Client: The target is pyridoxamine 5'-phosphate oxidase, with this sequence: MRGSDCLPYCERMAFDPSDVPAFVAFVRAEAQGVVATVSPSGAPEAALVGIAALDDGTLVFDTLVGSRKAENLRHDHRIAVVIGTDGAVSAQIDGFGTIVRGTLREEYGGAYNEQFPGSRALDPDFAVVVVRPAWVRVYDASATPARVTESRW

The starting binder is a minibinder: DEFNPDEEYGQDTLVDFYHEFKVHAKLLINKAKANIEKLSEEKRKKLEELIEQYREIRKKVDNSGDFSLVDKEVLKSLAKIIRELEEILK

The predicted pose of the binder on its target:
């Protein structure tokens, strides 16, 4: 039965980018993505990170406070994210990344650690980054022809 | 660093506060919505007003395509929304 392999190898289902619960489920299932940030000289820089999602579609990741990602975000809040890098369905996100402090850091870093139980996002040498999506595009290569849908948030 | 409306800030710093205030307001809105059945009708009405005020600020600032419109008045308005959301949740 084709369903016997669903849990570890199920193809991620395409979803409507305006369907926030579906987006959240997709991100949580992928658990990681590529983030692109902008250097002080305007150069694009990309890195693979673990990504948590909250029920409202907010994304969270951690990074060392001295990392290039953190430095770039202190300079320029723009961020792009790609999730679903090894399947037929991928999500492309444009938005804004904020390094949060104080109570916000505790809330979002805690949520990240709940989704990644070995993580230490609240240790002093880590920054907690909150990504607010502004635009989401879903690319579905399993369709013939490939299907592209998008939504502004 | 906490926002102090009596201090002078460069534009980059104002924009940093703006993004953080947006995150904070959204978090509190989400908490209020998650507890909506516990809110009095007066608080539910106030929550709707605050959500609309938050959306109007975002529409003005974010949809212009640049953050040059962020100033102390925008930040004071968001700070007020945040304080009033905190009162709803008490």
């Amino acid at each position: 039965m084709r369903g016997s392999d669903c849990l570890p190898y199920c193809e991620r289902m395409a979803f409507d980018p305006s369907d926030v619960p579906a987006f959240v489920a997709f991100v949580r299932a992928e658990a990681q993505g590529v983030v692109a940030t902008v250097s002080p000289s305007g150069a694009p820089e990309a890195a693979l990170v673990g990504i948590a999602a909250l029920d409202d579609g907010t994304l969270v990741f951690d990074t060392l406070v001295g990392s290039r990602k953190a430095e770039n975000l202190r300079h320029d809040h723009r961020i792009a994210v790609v999730i679903g890098t090894d399947g037929a369905v991928s999500a492309q996100i444009d938005g804004f990344g904020t390094i949060v402090r104080g109570t916000l850091r505790e809330e979002y870093g805690g949520a990240y650690n709940e989704q990644f139980p070995g993580s230490r996002a609240l240790d002093p040498d880590f920054a907690v980054v909150v990504v607010r999506p502004a635009w989401v595009r879903v690319y579905d290569a399993s369709a013939t022809p490939a299907r592209v849908t998008e939504s502004r948030w | 660093d906490e926002f102090n409306p009596d201090e002078e800030y460069g534009q980059d710093t104002l924009v940093d506060f703006y993004h953080e205030f947006k995150v904070h307001a959204k978090l509190l809105i989400n908490k209020a919505k998650a507890n909506i059945e516990k809110l009095s009708e007066e608080k539910r009405k106030k929550l709707e007003e605050l959500i609309e005020q938050y959306r109007e600020i975002r529409k003005k600032v974010d949809n212009s395509g640049d953050f040059s419109l962020v100033d102390k008045e925008v930040l004071k308005s968001l700070a007020k929304i945040i304080r009033e959301l905190e009162e709803i949740l008490k």

Consultant: Every structure and binding effect discussed here is a computed prediction, not a measurement.

Client: What happens with R58K and N63F together?

Consultant: This variant is predicted to bind far worse than the starting design, which remains our reference. The binder's Arg58 and Asn63 sit in helix 2 and have no steady contact with the target. With lysine and phenylalanine there, the binder cannot be placed reliably. The old contacts don't explain this, and neither replacement can be blamed alone.

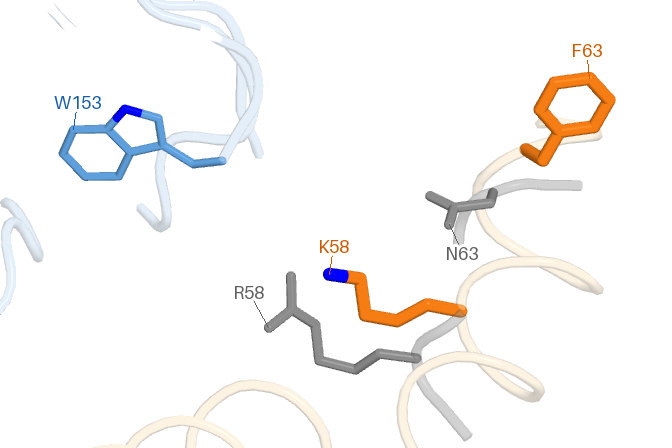
R58K and N63F near the target's Trp153, with old side chains in gray, new ones in orange and target residues in blue. Throughout, dashed lines are the polar contacts of just the one model drawn; some don't hold up in repeat predictions, and the text doesn't count them.

Client: What about E20D?

Consultant: It is predicted to weaken binding greatly, so the reference stays. Glu20, in the binder's helix 1, lies against the target's Leu104, whereas the aspartate variant has no dependable bound position. Aspartate keeps the charge but is shorter and less favorable in a helix, so reach or helix stability may matter here.

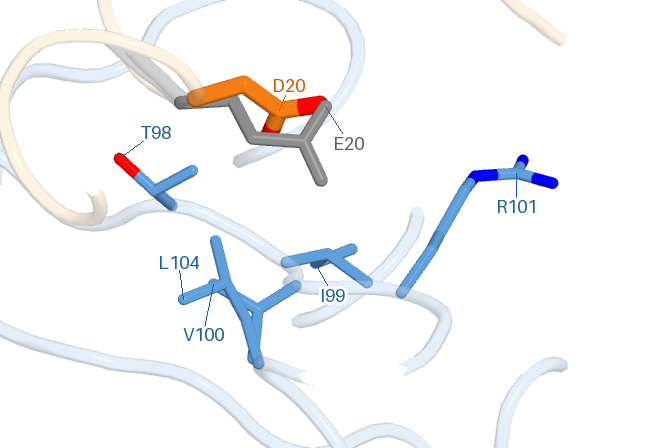
E20D overlaid on the reference pose, with the target's Thr98, Val100, Arg101 and Leu104.

Client: And L27F with N30S?

Consultant: The pair is predicted to bind far better and becomes the reference. In helix 1, the binder's Leu27 touches the target's Glu107 and Tyr108; Phe27 keeps these and also reaches Leu104. Ser30 preserves Asn30's hydrogen bond to the target's Asp56 and nestles against that residue.

Elsewhere, the binder's Val23 shifts from the target's Leu104 toward Thr98 and Val100, and the binder's Arg58 hydrogen-bonds to the backbone of the target's Trp153. The binder's Lys31 loses its salt bridge with Glu107. A broad ring covering more of the target's helix and a smaller residue beside Asp56 could both help, but their contributions aren't separated.

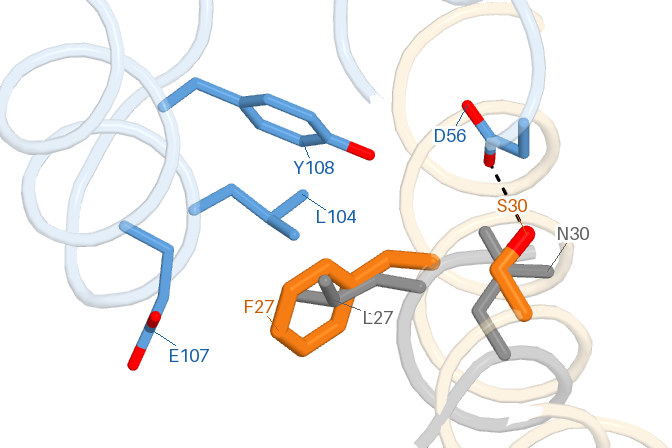
L27F and N30S with the target's Asp56, Leu104, Glu107 and Tyr108.

Client: How does K26Q fare?

Consultant: It is predicted to strengthen binding and is carried forward. The binder's Lys26, in helix 1, rests against the target's Asp56 and Arg132, putting its positive charge near the arginine's. Gln26 still touches Arg132 and forms a hydrogen bond to Asp56. The likely benefit is that a neutral amide removes the repulsion while offering the aspartate a polar partner.

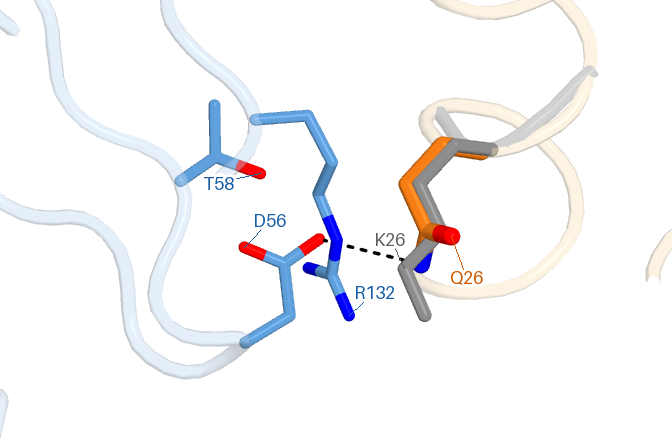
K26Q with the target's Asp56, Thr58 and Arg132.

Client: What do V23I and F67Y do together?

Consultant: They are predicted to weaken binding, and neither is kept. The binder's Val23 sits among the target's Thr98, Val100, Leu104, Tyr108 and Val130, while Ile23 retains only Tyr108 and Val130. In a binder loop, Tyr67 meets the target's Phe96 just as Phe67 does. Isoleucine may be too bulky for a snug site, though a cost from tyrosine's hydroxyl can't be excluded.

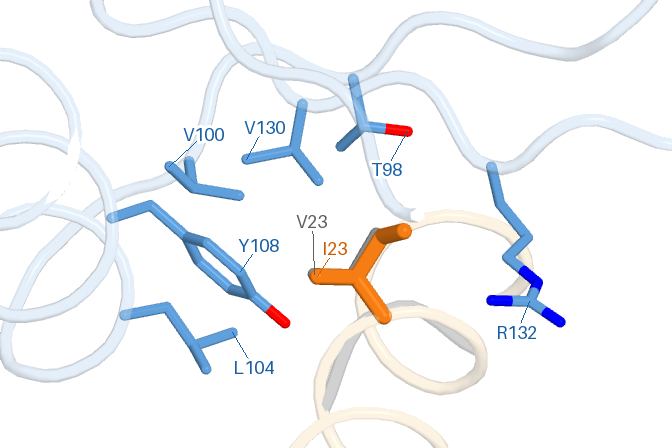
V23I with the target's Thr98, Val100, Leu104, Tyr108, Val130 and Arg132.

Client: What about N63F alone?

Consultant: Predicted binding is about the same, so the reference stands. The binder's Asn63 only grazes the target's Arg152. Phe63 makes fuller contact, while the binder's Val23 loses touch with the target's Val100. This tolerance points toward R58K, or the combination, as the earlier problem, although the reference has changed since then.

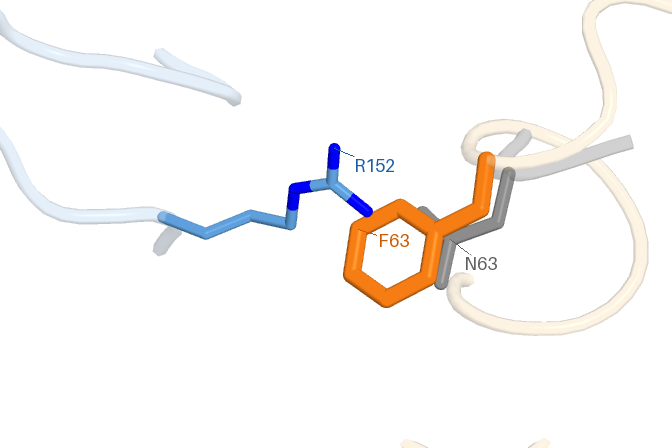
N63F with the target's Arg152.

Client: And K22M?

Consultant: This variant is predicted to bind better and takes over as the reference. The binder's Lys22, in helix 1, just brushes the target's Phe96, whereas Met22 lies against the target's Arg132. That arginine also gains a hydrogen bond from the binder's His19 and contact with Val23, and is no longer close to the binder's positively charged Arg58. The binder's Gln26 moves from Arg132 toward Asp56, and Val23 leaves Val100.

As with K26Q, removing a lysine near Arg132 seems to help. Methionine's flexible, uncharged chain may also suit the arginine's hydrocarbon stem.

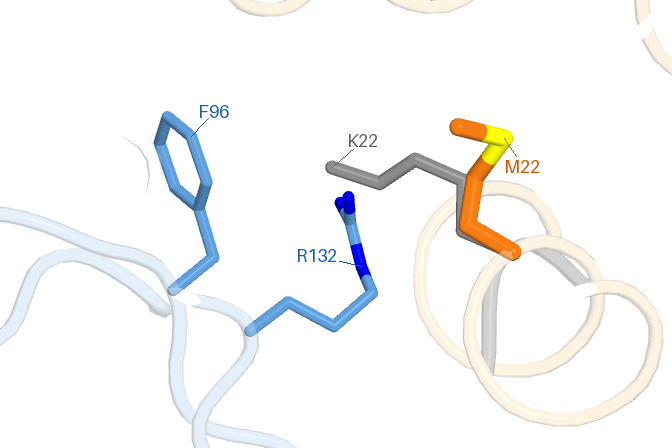
K22M with the target's Phe96 and Arg132.

Client: What does D62E do?

Consultant: It is predicted to leave binding essentially unchanged and isn't adopted. In helix 2, both Asp62 and Glu62 touch the target's Phe96 and form a salt bridge with its Arg132, so either acid length appears to fit. The binder's His19 loses its hydrogen bond to Arg132, and Asn63 its contact with the target's Arg152, without evident net cost.

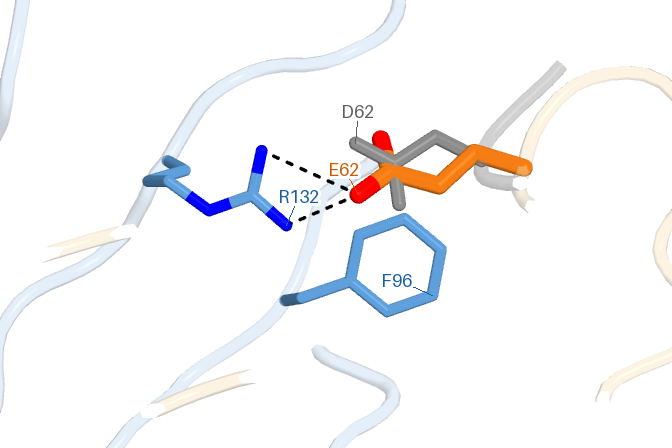
D62E with the target's Phe96 and Arg132.

Client: How about D1Q with H19D?

Consultant: The variant is predicted to bind about as well as the reference, which we keep. Binder position 1, in the terminal loop, only skims the target's Arg101 either way. His19 touches the target's His77 and Phe96 and hydrogen-bonds to Arg132. Asp19 gives up Phe96, but touches His77 and Thr98, hydrogen-bonds to His77 and forms a salt bridge with Arg132.

The binder's Asp16 loses its own hydrogen bond to His77, while its Phe67 gains contact there and its Asn63 gains backbone-mediated hydrogen bonds with the target's Arg152 and Trp153. These exchanges may simply balance out.

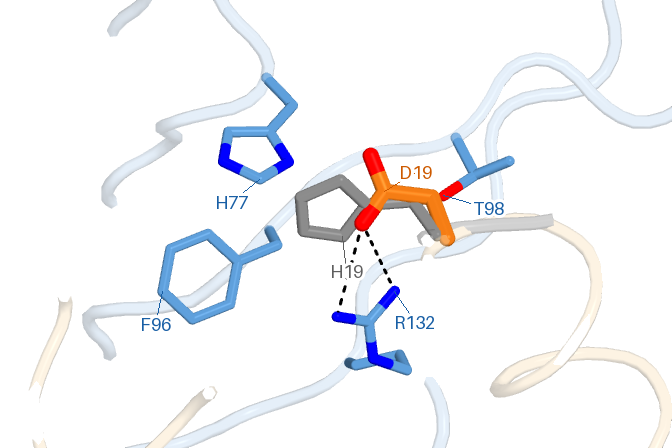
H19D with the target's His77, Phe96, Thr98 and Arg132.

Client: And F27H?

Consultant: Little change in binding is predicted, so Phe27 stays. The binder's His27 meets the same target residues: Leu104, Glu107 and Tyr108. A flat ring seems sufficient here, even a smaller and more polar one.

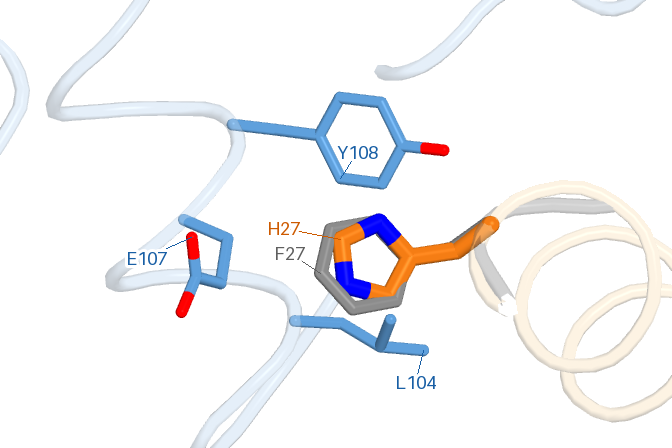
F27H with the target's Leu104, Glu107 and Tyr108.

Client: What comes of N63E?

Consultant: Binding is predicted to hold about level, and the reference is unchanged. Like Asn63, the binder's Glu63 leans against the target's Arg152. No salt bridge appears despite the opposite charges, which may be why the acid adds nothing.

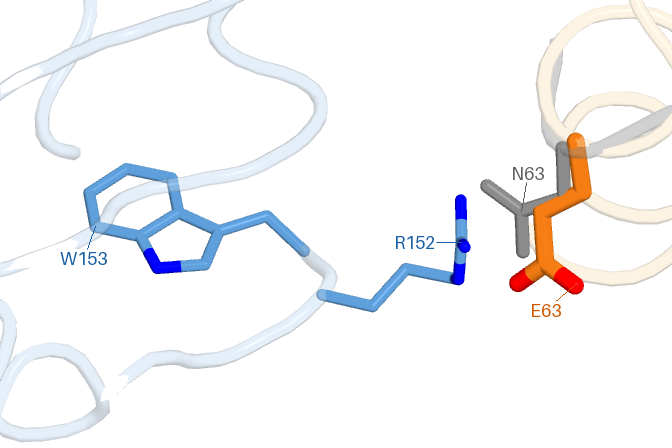
N63E with the target's Arg152 and Trp153.

Client: What about D16N and H19W together?

Consultant: That variant is predicted to bind much worse and is set aside. In helix 1, Asp16 hydrogen-bonds to the target's His77, which Asn16 hardly reaches. Trp19 keeps His19's contacts with His77 and Phe96 but lacks its hydrogen bond to Arg132. The binder's Gln26 and Asn63 also fit less closely against the target's Asp56 and Arg152, respectively, while Val23 regains the target's Leu104.

Each lost hydrogen bond has also disappeared in a variant with unchanged predicted binding. Losing them together, or accommodating tryptophan's bulk, may be the problem, but neither replacement is isolated.

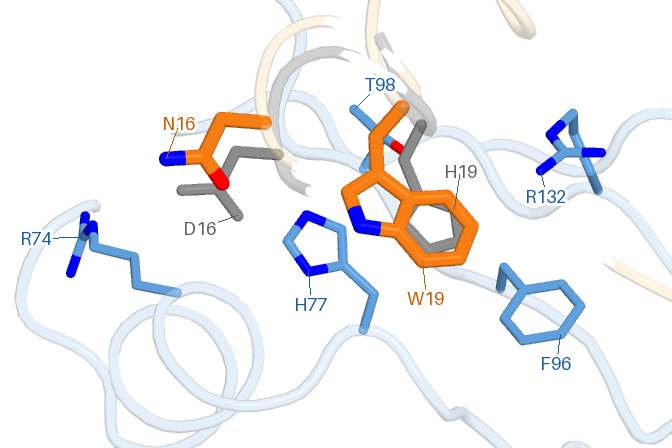
D16N and H19W with the target's Arg74, His77, Phe96, Thr98 and Arg132.

Client: How does N63F fare with Met22 in place?

Consultant: Again, it is predicted to bind about the same and isn't kept. The binder's Phe63 touches the target's Arg152 as Asn63 does, and His19's hydrogen bond to the target's Arg132 disappears. With amide, acid and aromatic side chains faring alike, position 63 looks permissive.

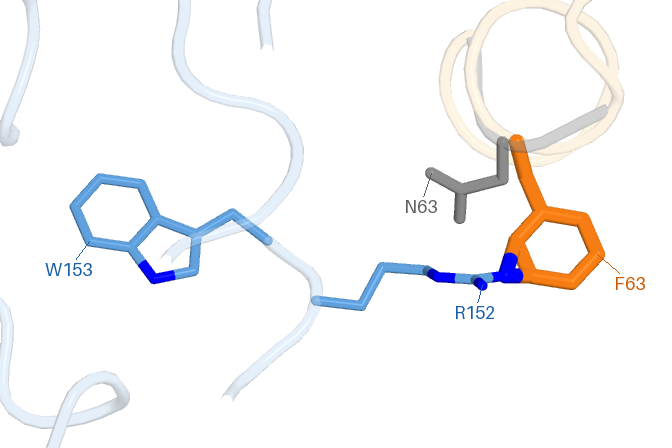
N63F with the target's Arg152 and Trp153.

Client: And S30A?

Consultant: No appreciable change in binding is predicted, so Ser30 remains. The binder's Ala30 stays against the target's Asp56 but cannot make serine's hydrogen bond. Small size may matter more than that bond, or alanine's preference for helices may compensate.

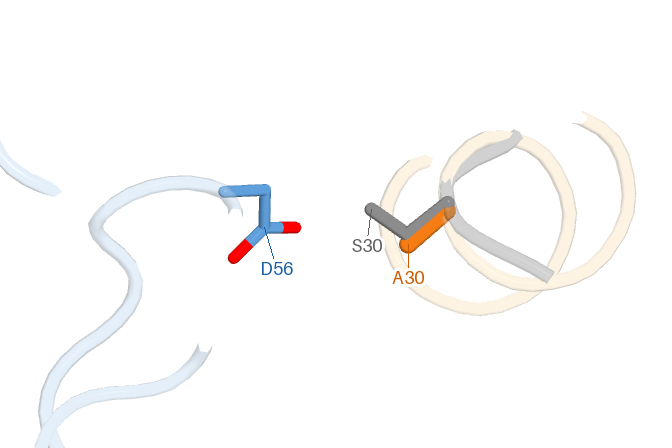
S30A with the target's Asp56.

Client: What happens with V23K and Q26P?

Consultant: They are predicted to weaken binding severely, and the reference holds. The binder's Val23 touches the target's Thr98, Tyr108, Val130 and Arg132, and Gln26 hydrogen-bonds to Asp56. The variant has no reliable bound arrangement. Lysine would bring positive charge into a largely nonpolar site beside Arg132, and proline would remove the amide and probably distort helix 1. Either could be responsible.

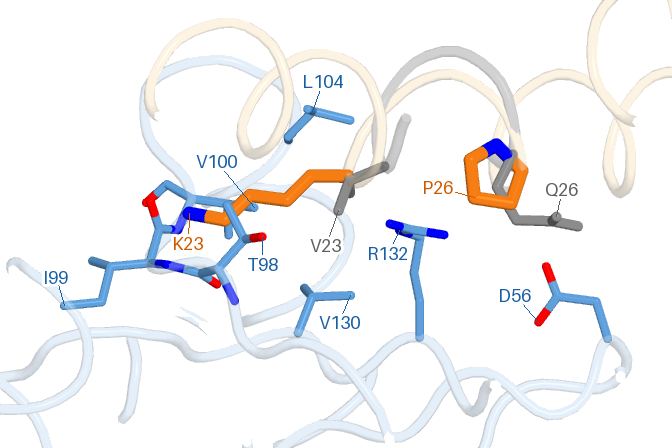
V23K and Q26P overlaid on the reference pose, with the target's Asp56, Thr98, Val100, Leu104, Val130 and Arg132.

Client: Which design is best overall?

Consultant: The one carrying K22M, K26Q, L27F and N30S. It is predicted to bind far better than the start, with a confidently modelled interface. Its sequence is: DEFNPDEEYGQDTLVDFYHEFMVHAQFLISKAKANIEKLSEEKRKKLEELIEQYREIRKKVDNSGDFSLVDKEVLKSLAKIIRELEEILK

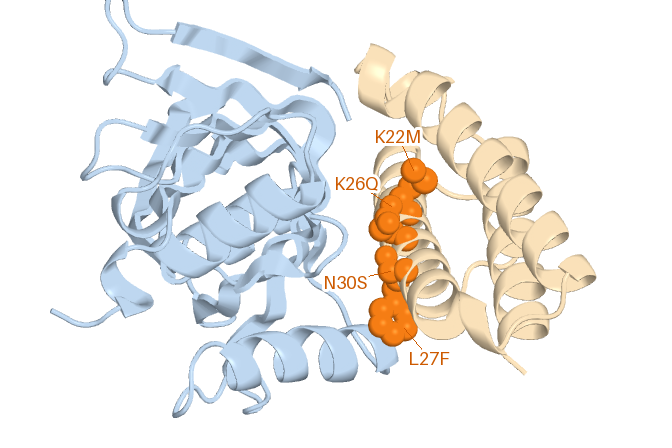
The final complex, with the target in pale blue, the binder in pale orange and side chains that differ from the start as orange spheres.

Client: So what does this target want from a binder?

Consultant: The predictions favor an interface carried mainly by helix 1. Compact, nonpolar Val23 sits by the target's Tyr108 and Val130, and a ring at binder position 27 covers Leu104, Glu107 and Tyr108. Around the target's Arg132 and Asp56, they favor uncharged Met22 and Gln26, a small residue at 30, and an acid at 62 in helix 2.

They also favor keeping the binder's Glu20, which in the final model forms a salt bridge with the target's Arg101, and Asp16 with histidine or aspartate at 19, facing the target's His77. The binder's His24 and Phe67 add contact with Leu104 and Phe96, respectively, while position 63 tolerates variety.

The clearest things to avoid are lysines near Arg132 and a shortened acid at binder position 20. Larger or charged residues at 23, proline at 26, tryptophan at 19 and lysine at 58 also look risky, though each appears only alongside another replacement.